Mutations in an antibody Fv directed at a cyanobacterial helix-turn-helix protein

The binder covered a largely helical surface of the target, where aromatic and aliphatic side chains lay among charged and polar ones. The target was a putative transposase helix-turn-helix domain-containing protein from Cyanophyceae, possibly a single domain of it.

Target sequence: MAKHAGYARFVFNWGLHLWRSAYEEGLKPNINSIKKVFTHYVKPQYPWMSELSSKVYQYAFINLGDAFKRFFKGISSYPII

Starting Fv: VH: EVQLVQSGAELKKPGESLKISCKASGYSFTKYALVWVRQMPGEGLEWMGSIDPSNSDTRYSLSFEGRVTFSVDKSTTTAYLQWSSLKVSDSAIYYCARLLNLSDFVYVLDPWGQGTLVTVSS VL: DIVMTQSPSSLSASVGDRVTITCRASQSITYPPNWYQQKPGKAPKVLIYAFDTLTSGIPSRFSGSGSGSHFTLTISSLQPEDFATYYCQEFDRSGRVTFGQGTKVEIK

Predicted starting complex, target first:
Amino acid sequence: MAKHAGYARFVFNWGLHLWRSAYEEGLKPNINSIKKVFTHYVKPQYPWMSELSSKVYQYAFINLGDAFKRFFKGISSYPII
Amino acid sequence: EVQLVQSGAELKKPGESLKISCKASGYSFTKYALVWVRQMPGEGLEWMGSIDPSNSDTRYSLSFEGRVTFSVDKSTTTAYLQWSSLKVSDSAIYYCARLLNLSDFVYVLDPWGQGTLVTVSS
Amino acid sequence: DIVMTQSPSSLSASVGDRVTITCRASQSITYPPNWYQQKPGKAPKVLIYAFDTLTSGIPSRFSGSGSGSHFTLTISSLQPEDFATYYCQEFDRSGRVTFGQGTKVEIK
């Protein structure tokens, strides 16, 4: 249970950092592309991630996408780590 | 605005020394590494090496180790590329670029300086 | 050491043509590669970062794809301003930078 919460937090924070950095540098971030980068290049770096449910990172990206929808509608501040 | 502005073109003779500059502005100079790239006439891009401005740690490509020196001046946010003894084969355009770290495992070279043309001829 | 091999080295094409440039790493790469466009007399600029993500101001006729050691840049309908040299680029695990040899796209 603690491993699943840490995994979700890691993925959310990693995706948030990438999106924020790209946005601030004018590199036009894309949530679907960020998810593909995670699955192809980041997840393979951490063998323990393959031992956990893929639903964990999938929900993390859903939550990240929802946070940015709220931000662009002006409902909340910039997503926080 | 994030910019890298390089020093002007150089016309030199073999055996002379040279130091060219890359002035950074619009970002925290010590937060990102700087990369040097050579482009010989009519040829592709060739990584020469990198420097971390925070501690002056350098990494040289095997082809350039011992042939050039990288340095930085934190007070003027300027990086330098230096030769002690130029050869005709050093004639090329030299670029600096910022190594932008967007997140763990995601890097890109952005922005690039405008390039410095170095011509070495007898 | 990773070697990035682009194909073709040059090509001649007409406005409106579909252009495909491939980049092959000598081994599976750890970091998503980038694509740069360089016009004559100009510095390279980022076209695509993180293997498939277009930068701001880059038209949707450009696309990146690929996985493992094989990557493709496609221009779906070549325009006059697209005649340039294109480079793929990778970072290795030790922080070294590798460029493909470049692909020059010229007017037929």

All structures and effects on binding were computed, the latter from a model's assessment of the interface, and none was measured. Binder residues are marked HC (heavy chain) or LC (light chain), and unmarked residues belong to the target. Numbering runs sequentially along each chain rather than following an antibody scheme. Each design was made from, and compared with, the best so far, called the working design.

Design 1. HC p.Phe105Gln replaced a CDR-H3 ring that rested against Val42, Gln45 and Tyr46. It came with LC p.Tyr31Phe and LC p.Ala50Trp, whose original residues grazed Tyr41 and Val37, respectively. In this model, the mutations appeared to leave the binder worse at binding the target. No reliable pose emerged, though losing the ring or crowding Val37 with tryptophan could have been responsible.

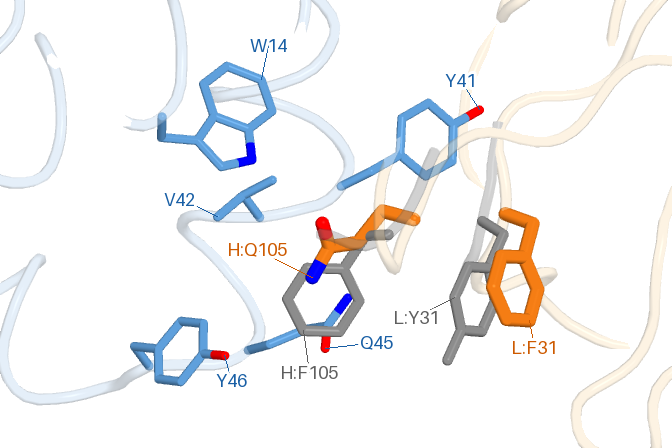
HC p.Phe105Gln and LC p.Tyr31Phe near Val42, Gln45 and Tyr41, with old side chains gray, new ones orange and target residues blue. Throughout, dashed lines are the polar contacts of just the one model drawn; only those that persist from model to model count as bonds in the text.

Design 2. HC p.Leu100Asn and HC p.Leu102Thr in CDR-H3 were combined with LC p.Pro32Met in CDR-L1. HC Leu100 had lain against Glu25, HC Leu102 against Leu18, Ser21 and Leu27, and LC Pro32 against Tyr41. With these mutations, predicted binding weakened sharply. The binder could not be placed with confidence. Polar replacements may have cost nonpolar contact, and removing proline may have loosened its loop.

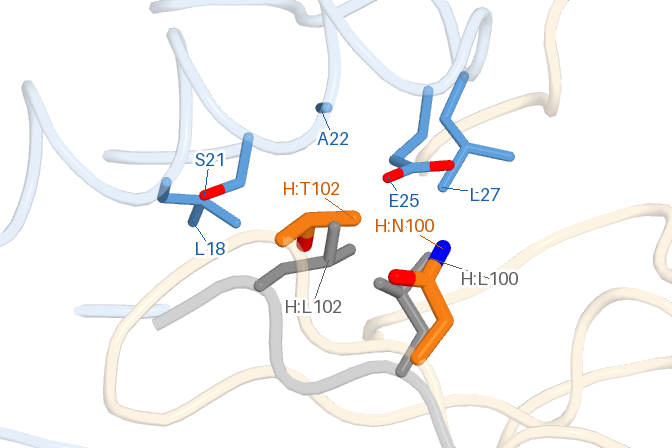
HC p.Leu102Thr and HC p.Leu100Asn, overlaid on the earlier pose beside Leu18, Ser21, Glu25 and Leu27.

Design 3. LC p.Phe51Leu shrank a CDR-L2 residue that touched Lys36, Val37 and Tyr41, while LC p.Phe91Lys changed one without steady target contact. What this variant did to predicted binding was improve it, and it became the working design. LC Leu51 retained only Lys36, and LC Lys91 made no steady contact. LC Pro32 gained Val37 and HC Leu102 gained Ala22, although HC Ser103 lost its hydrogen bonds and packing with Trp14. Removing bulk may have let the loops settle differently.

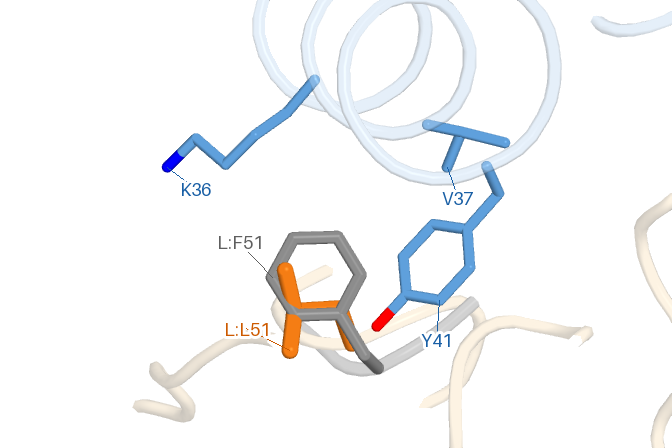
LC p.Phe51Leu beside Lys36, Val37 and Tyr41.

Design 4. HC p.Ser103Ala and LC p.Tyr31Phe each removed a hydroxyl, from residues that contacted Leu18 and brushed Tyr41, respectively. When they were put into the binder, predicted affinity held, and the working design was unchanged. HC Ala103 nestled against Trp14, His17 and Leu18, while LC Phe31 stayed peripheral. Neither hydroxyl seemed necessary.

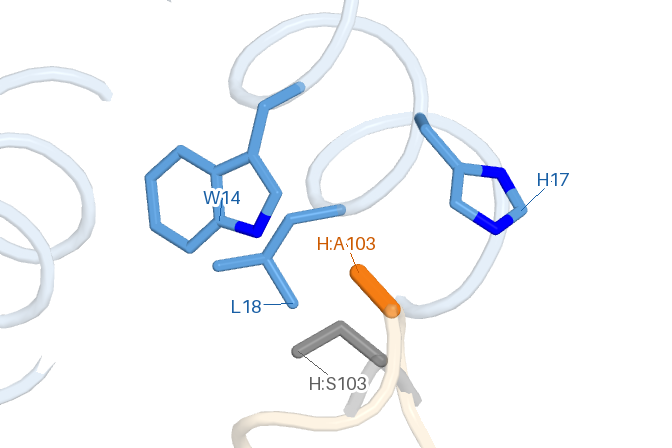
HC p.Ser103Ala beside Trp14, His17 and Leu18.

Design 5. LC p.Ile29Leu altered a residue at the fringe of Tyr41. LC p.Asp52Glu lengthened a CDR-L2 acid that hydrogen-bonded to Ser33 and formed a salt bridge with Lys36. Computed binding stayed put, and neither mutation was kept. LC Leu29 remained marginal. LC Glu52 preserved the salt bridge and lay along Lys36, but the Ser33 bond and the contact of LC Leu51 with Lys36 disappeared, suggesting an even trade.

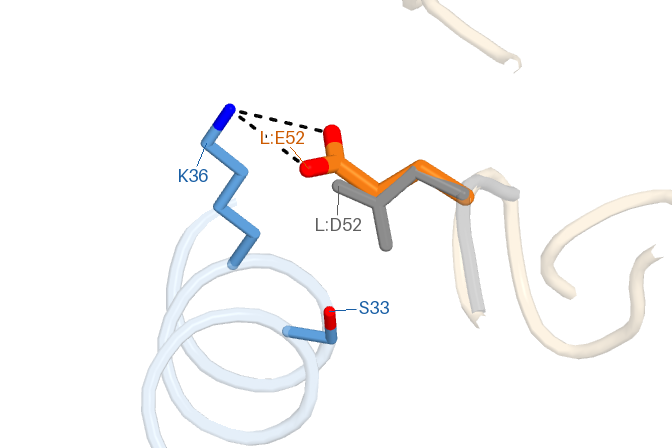
LC p.Asp52Glu with Ser33 and Lys36.

Design 6. HC p.Phe105Leu removed the ring facing Val42, Gln45 and Tyr46, and LC p.Thr30Phe enlarged a residue that skimmed Tyr41 and Gln45. In the model, the pair appeared to leave the binder worse at binding. HC Leu105 shifted to Trp14 and Val37, and LC Phe30 met Gln45. HC Leu102 lost Leu27 and its backbone hydrogen bond to Ser21. New hydrogen bonds, HC Tyr32 to Glu25 and HC Ser103 to His17, apparently did not compensate. Leucine may have been too small for the site the ring had filled.

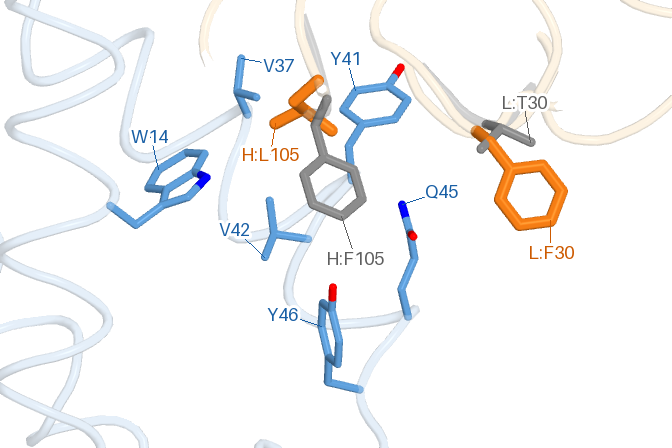
HC p.Phe105Leu and LC p.Thr30Phe among Trp14, Val37, Val42, Gln45 and Tyr46.

Design 7. HC p.Tyr32Arg changed a CDR-H1 residue that scarcely reached Glu25. LC p.Pro32Asn replaced the proline against Val37 and Tyr41, and LC p.Arg93Leu removed a CDR-L3 hydrogen bond donor to Gln45. With these mutations, modelled binding weakened greatly. The pose was too uncertain to assign contacts, but asparagine was plausibly a poor substitute for a rigid, nonpolar ring.

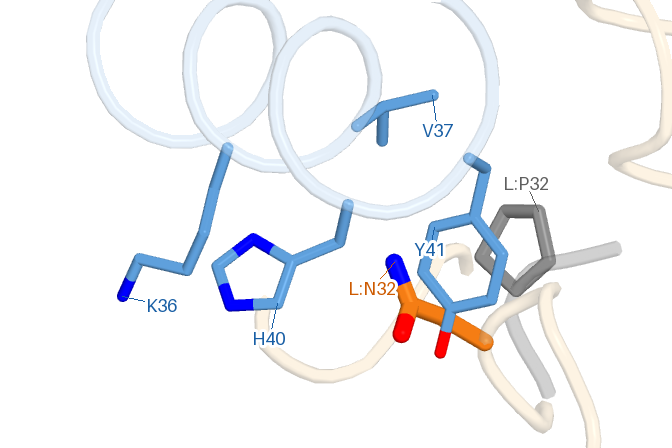
LC p.Pro32Asn, overlaid on the earlier pose near Val37 and Tyr41.

Design 8. HC p.Leu100Phe and HC p.Leu102Phe enlarged the leucines that contacted Glu25 and the patch of Ser21, Ala22 and Leu27, respectively. LC p.Asp52Ile removed the acid paired with Ser33 and Lys36. The variant greatly reduced predicted binding and yielded no dependable pose. Crowding by the rings, loss of the salt bridge, or both could have explained this.

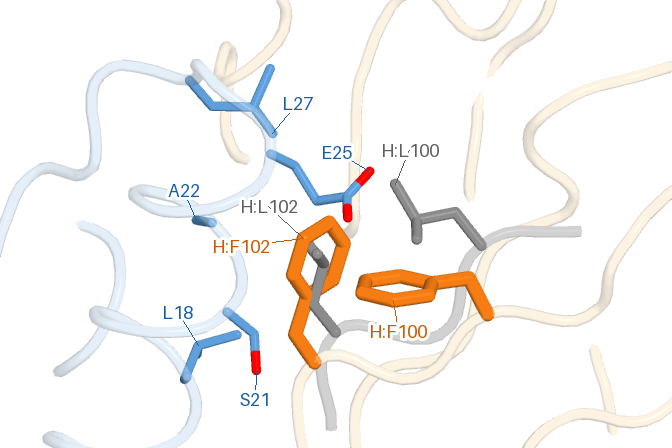
HC p.Leu102Phe and HC p.Leu100Phe near Ser21, Ala22, Glu25 and Leu27.

Design 9. LC p.Leu51Ala trimmed the residue touching Lys36, while HC p.Leu34Ile and HC p.Asn55Asp changed positions without steady target contact. When these were introduced, predicted affinity held, and none was carried forward. The new residues made no steady contacts, but HC Val106 reached Val37 and LC Ser67 reached His40. A large side chain at LC position 51 therefore seemed dispensable.

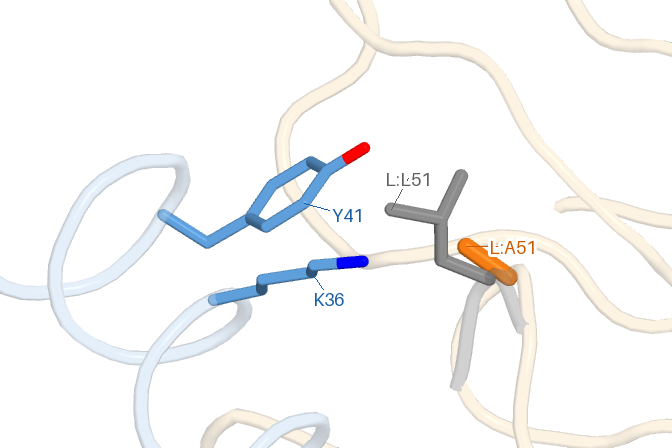
LC p.Leu51Ala near Lys36 and Tyr41.

Design 10. HC p.Leu102Trp put a bulky ring in place of the leucine against Ser21, Ala22 and Leu27, and LC p.Arg93Leu again removed the donor to Gln45. Computed binding went down steeply, with no trustworthy placement of the binder. Tryptophan may not have fitted against the helix, but the arginine mutation had also been present in design 7 and could have contributed.

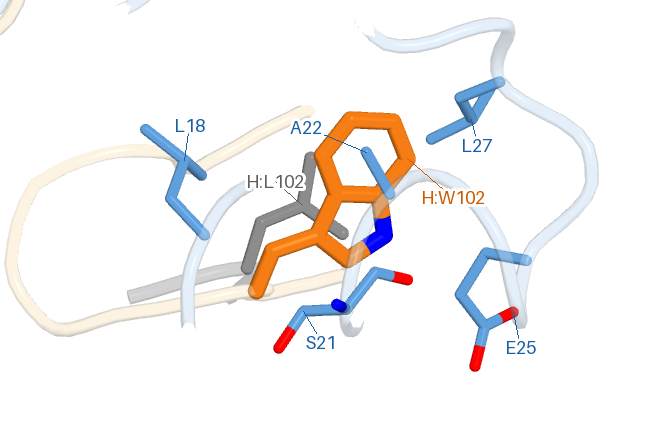
HC p.Leu102Trp, overlaid on the earlier pose beside Ser21, Ala22 and Leu27.

Design 11. HC p.Leu102His changed the same leucine, HC p.Phe105Tyr added a hydroxyl to the ring at Val42, Gln45 and Tyr46, and LC p.Thr30Ala shortened a residue bordering Tyr41 and Gln45. In this model, the mutations appeared to leave the binder worse at binding. Its position was unresolved, but both HC mutations added polarity where nonpolar packing may have been preferred.

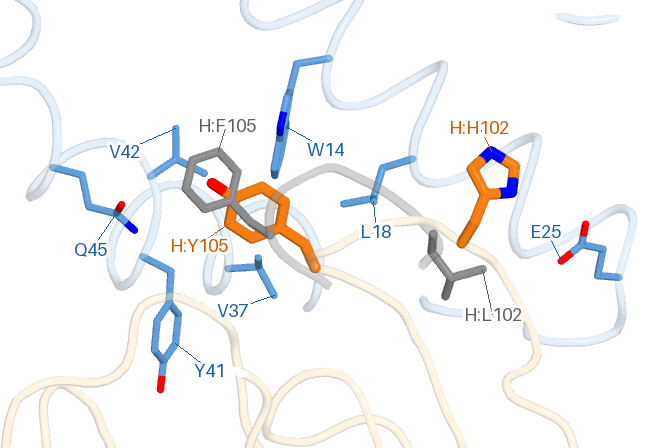
HC p.Phe105Tyr and HC p.Leu102His near Leu18, Glu25, Val42 and Gln45.

Design 12. HC p.Ser103Ala, at the residue touching Leu18, was combined with HC p.Asp52Arg and LC p.Val97Ile, both at positions lacking steady contact. With these mutations, predicted binding improved, and this became the working design. HC Ala103 lay against Trp14 and Leu18, and the HC Asp104 backbone regained a hydrogen bond to Trp14. The other new residues stayed off the interface. Alanine suited these nonpolar neighbors, but it had brought no gain in design 4, so indirect effects of its companions may have mattered.

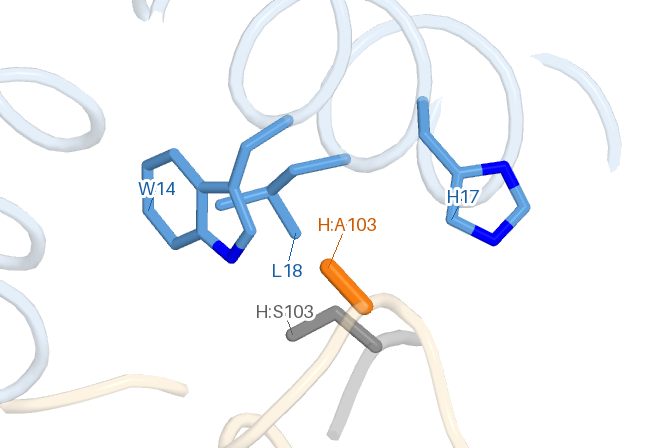
HC p.Ser103Ala with Trp14, His17 and Leu18.

Design 13. LC p.Tyr31Phe, at the edge of Tyr41, and LC p.Asp52Glu, facing Ser33 and Lys36, were joined by LC p.Thr55Val at a residue against Leu27. The variant did essentially nothing to predicted binding and was not kept. LC Phe31 only grazed Tyr41 and Gln45, LC Glu52 kept the salt bridge without the Ser33 bond, and LC Val55 still met Leu27. These conservative mutations seemed largely to reproduce the existing interface.

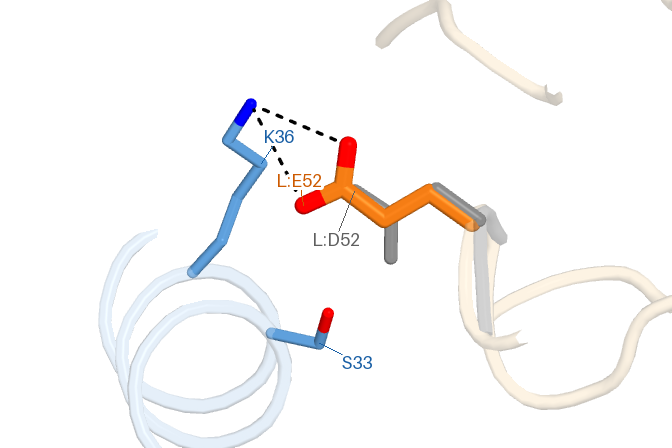
LC p.Asp52Glu beside Ser33 and Lys36.

Design 14. HC p.Asp110Asn neutralized a CDR-H3 acid that lightly touched Leu27 and had been near Glu25 in the starting design. LC p.Ile29Leu again altered the residue skirting Tyr41. When both were introduced, predicted affinity rose, giving a new working design. Both residues remained marginal. HC Ala103 took over the backbone hydrogen bond to Trp14 from HC Asp104, HC Phe105 gained Trp14, and HC Val106 gained Val37, while HC Leu102 lost Leu27 and its bond to Ser21. Reduced repulsion from Glu25 was a plausible cause, though the asparagine was never tested alone.

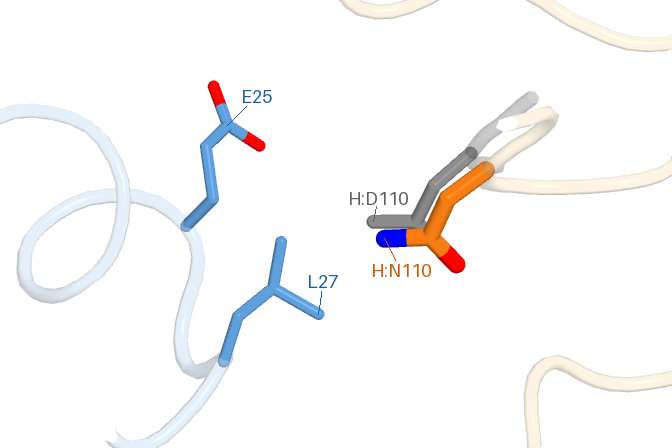
HC p.Asp110Asn near Glu25 and Leu27.

Design 15. LC p.Leu51Val shortened a residue now only brushing Lys36 and Tyr41, LC p.Asp52Glu extended the acid bound to Ser33 and Lys36, and HC p.Tyr107Phe changed a residue without steady contact. Computed binding went up, and the mutations were kept. LC Val51 settled against Tyr41, while HC Phe107 stayed clear of the target. LC Glu52 now held both the Ser33 hydrogen bond and the Lys36 salt bridge, and packed against both residues. Glutamate had brought no gain in designs 5 and 13, so any benefit may have depended on the smaller neighbor.

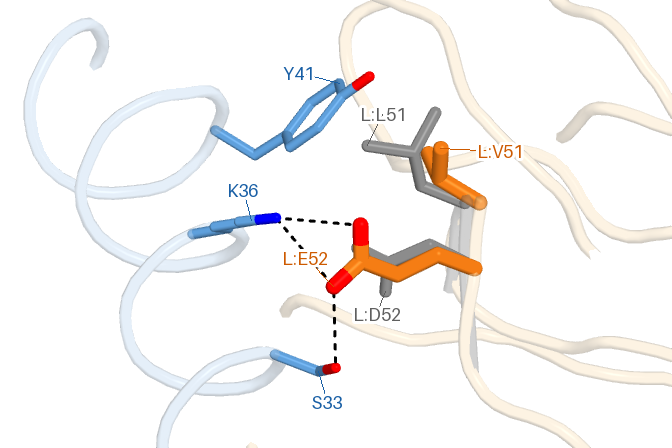
LC p.Asp52Glu and LC p.Leu51Val with Ser33, Lys36 and Tyr41.

Design 15 was the best overall, accumulating the mutations of designs 3, 12, 14 and 15. Its interface was modelled with confidence, and its predicted binding was far better than that of the starting Fv.

Final Fv: VH: EVQLVQSGAELKKPGESLKISCKASGYSFTKYALVWVRQMPGEGLEWMGSIRPSNSDTRYSLSFEGRVTFSVDKSTTTAYLQWSSLKVSDSAIYYCARLLNLADFVFVLNPWGQGTLVTVSS VL: DIVMTQSPSSLSASVGDRVTITCRASQSLTYPPNWYQQKPGKAPKVLIYAVETLTSGIPSRFSGSGSGSHFTLTISSLQPEDFATYYCQEKDRSGRITFGQGTKVEIK

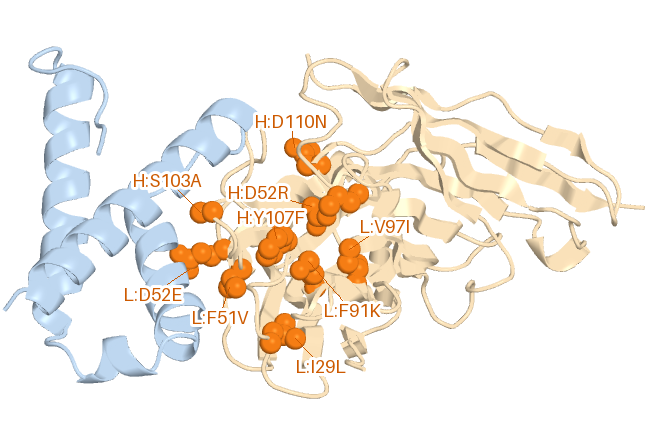
The final complex, with the target pale blue, the binder pale orange and side chains that differ from the start shown as orange spheres.

The predictions favored a nonpolar CDR-H3: leucine at HC 100 against Glu25, leucine at HC 102 against Leu18, Ser21 and Ala22, a small residue at HC 103 beside Trp14 and His17, and phenylalanine at HC 105 among Trp14, Val42, Gln45 and Tyr46. HC Val106, LC Pro32 and a modest aliphatic residue at LC 51 together covered Val37 and Tyr41. The favored charges complemented the target, with HC Arg98 at Glu25, an acid at LC 52 for Lys36 and Ser33, and a neutral residue at HC 110. LC Tyr49 and LC Ser56, never varied, hydrogen-bonded to the backbone of Leu27 and Gly26.

The predictions disfavored polar or aromatic replacements for the two CDR-H3 leucines, and every design that replaced HC Phe105, LC Pro32 or LC Arg93, or removed the acid at LC 52. Because mutations were always made in groups, these preferences remained inferences about individual positions.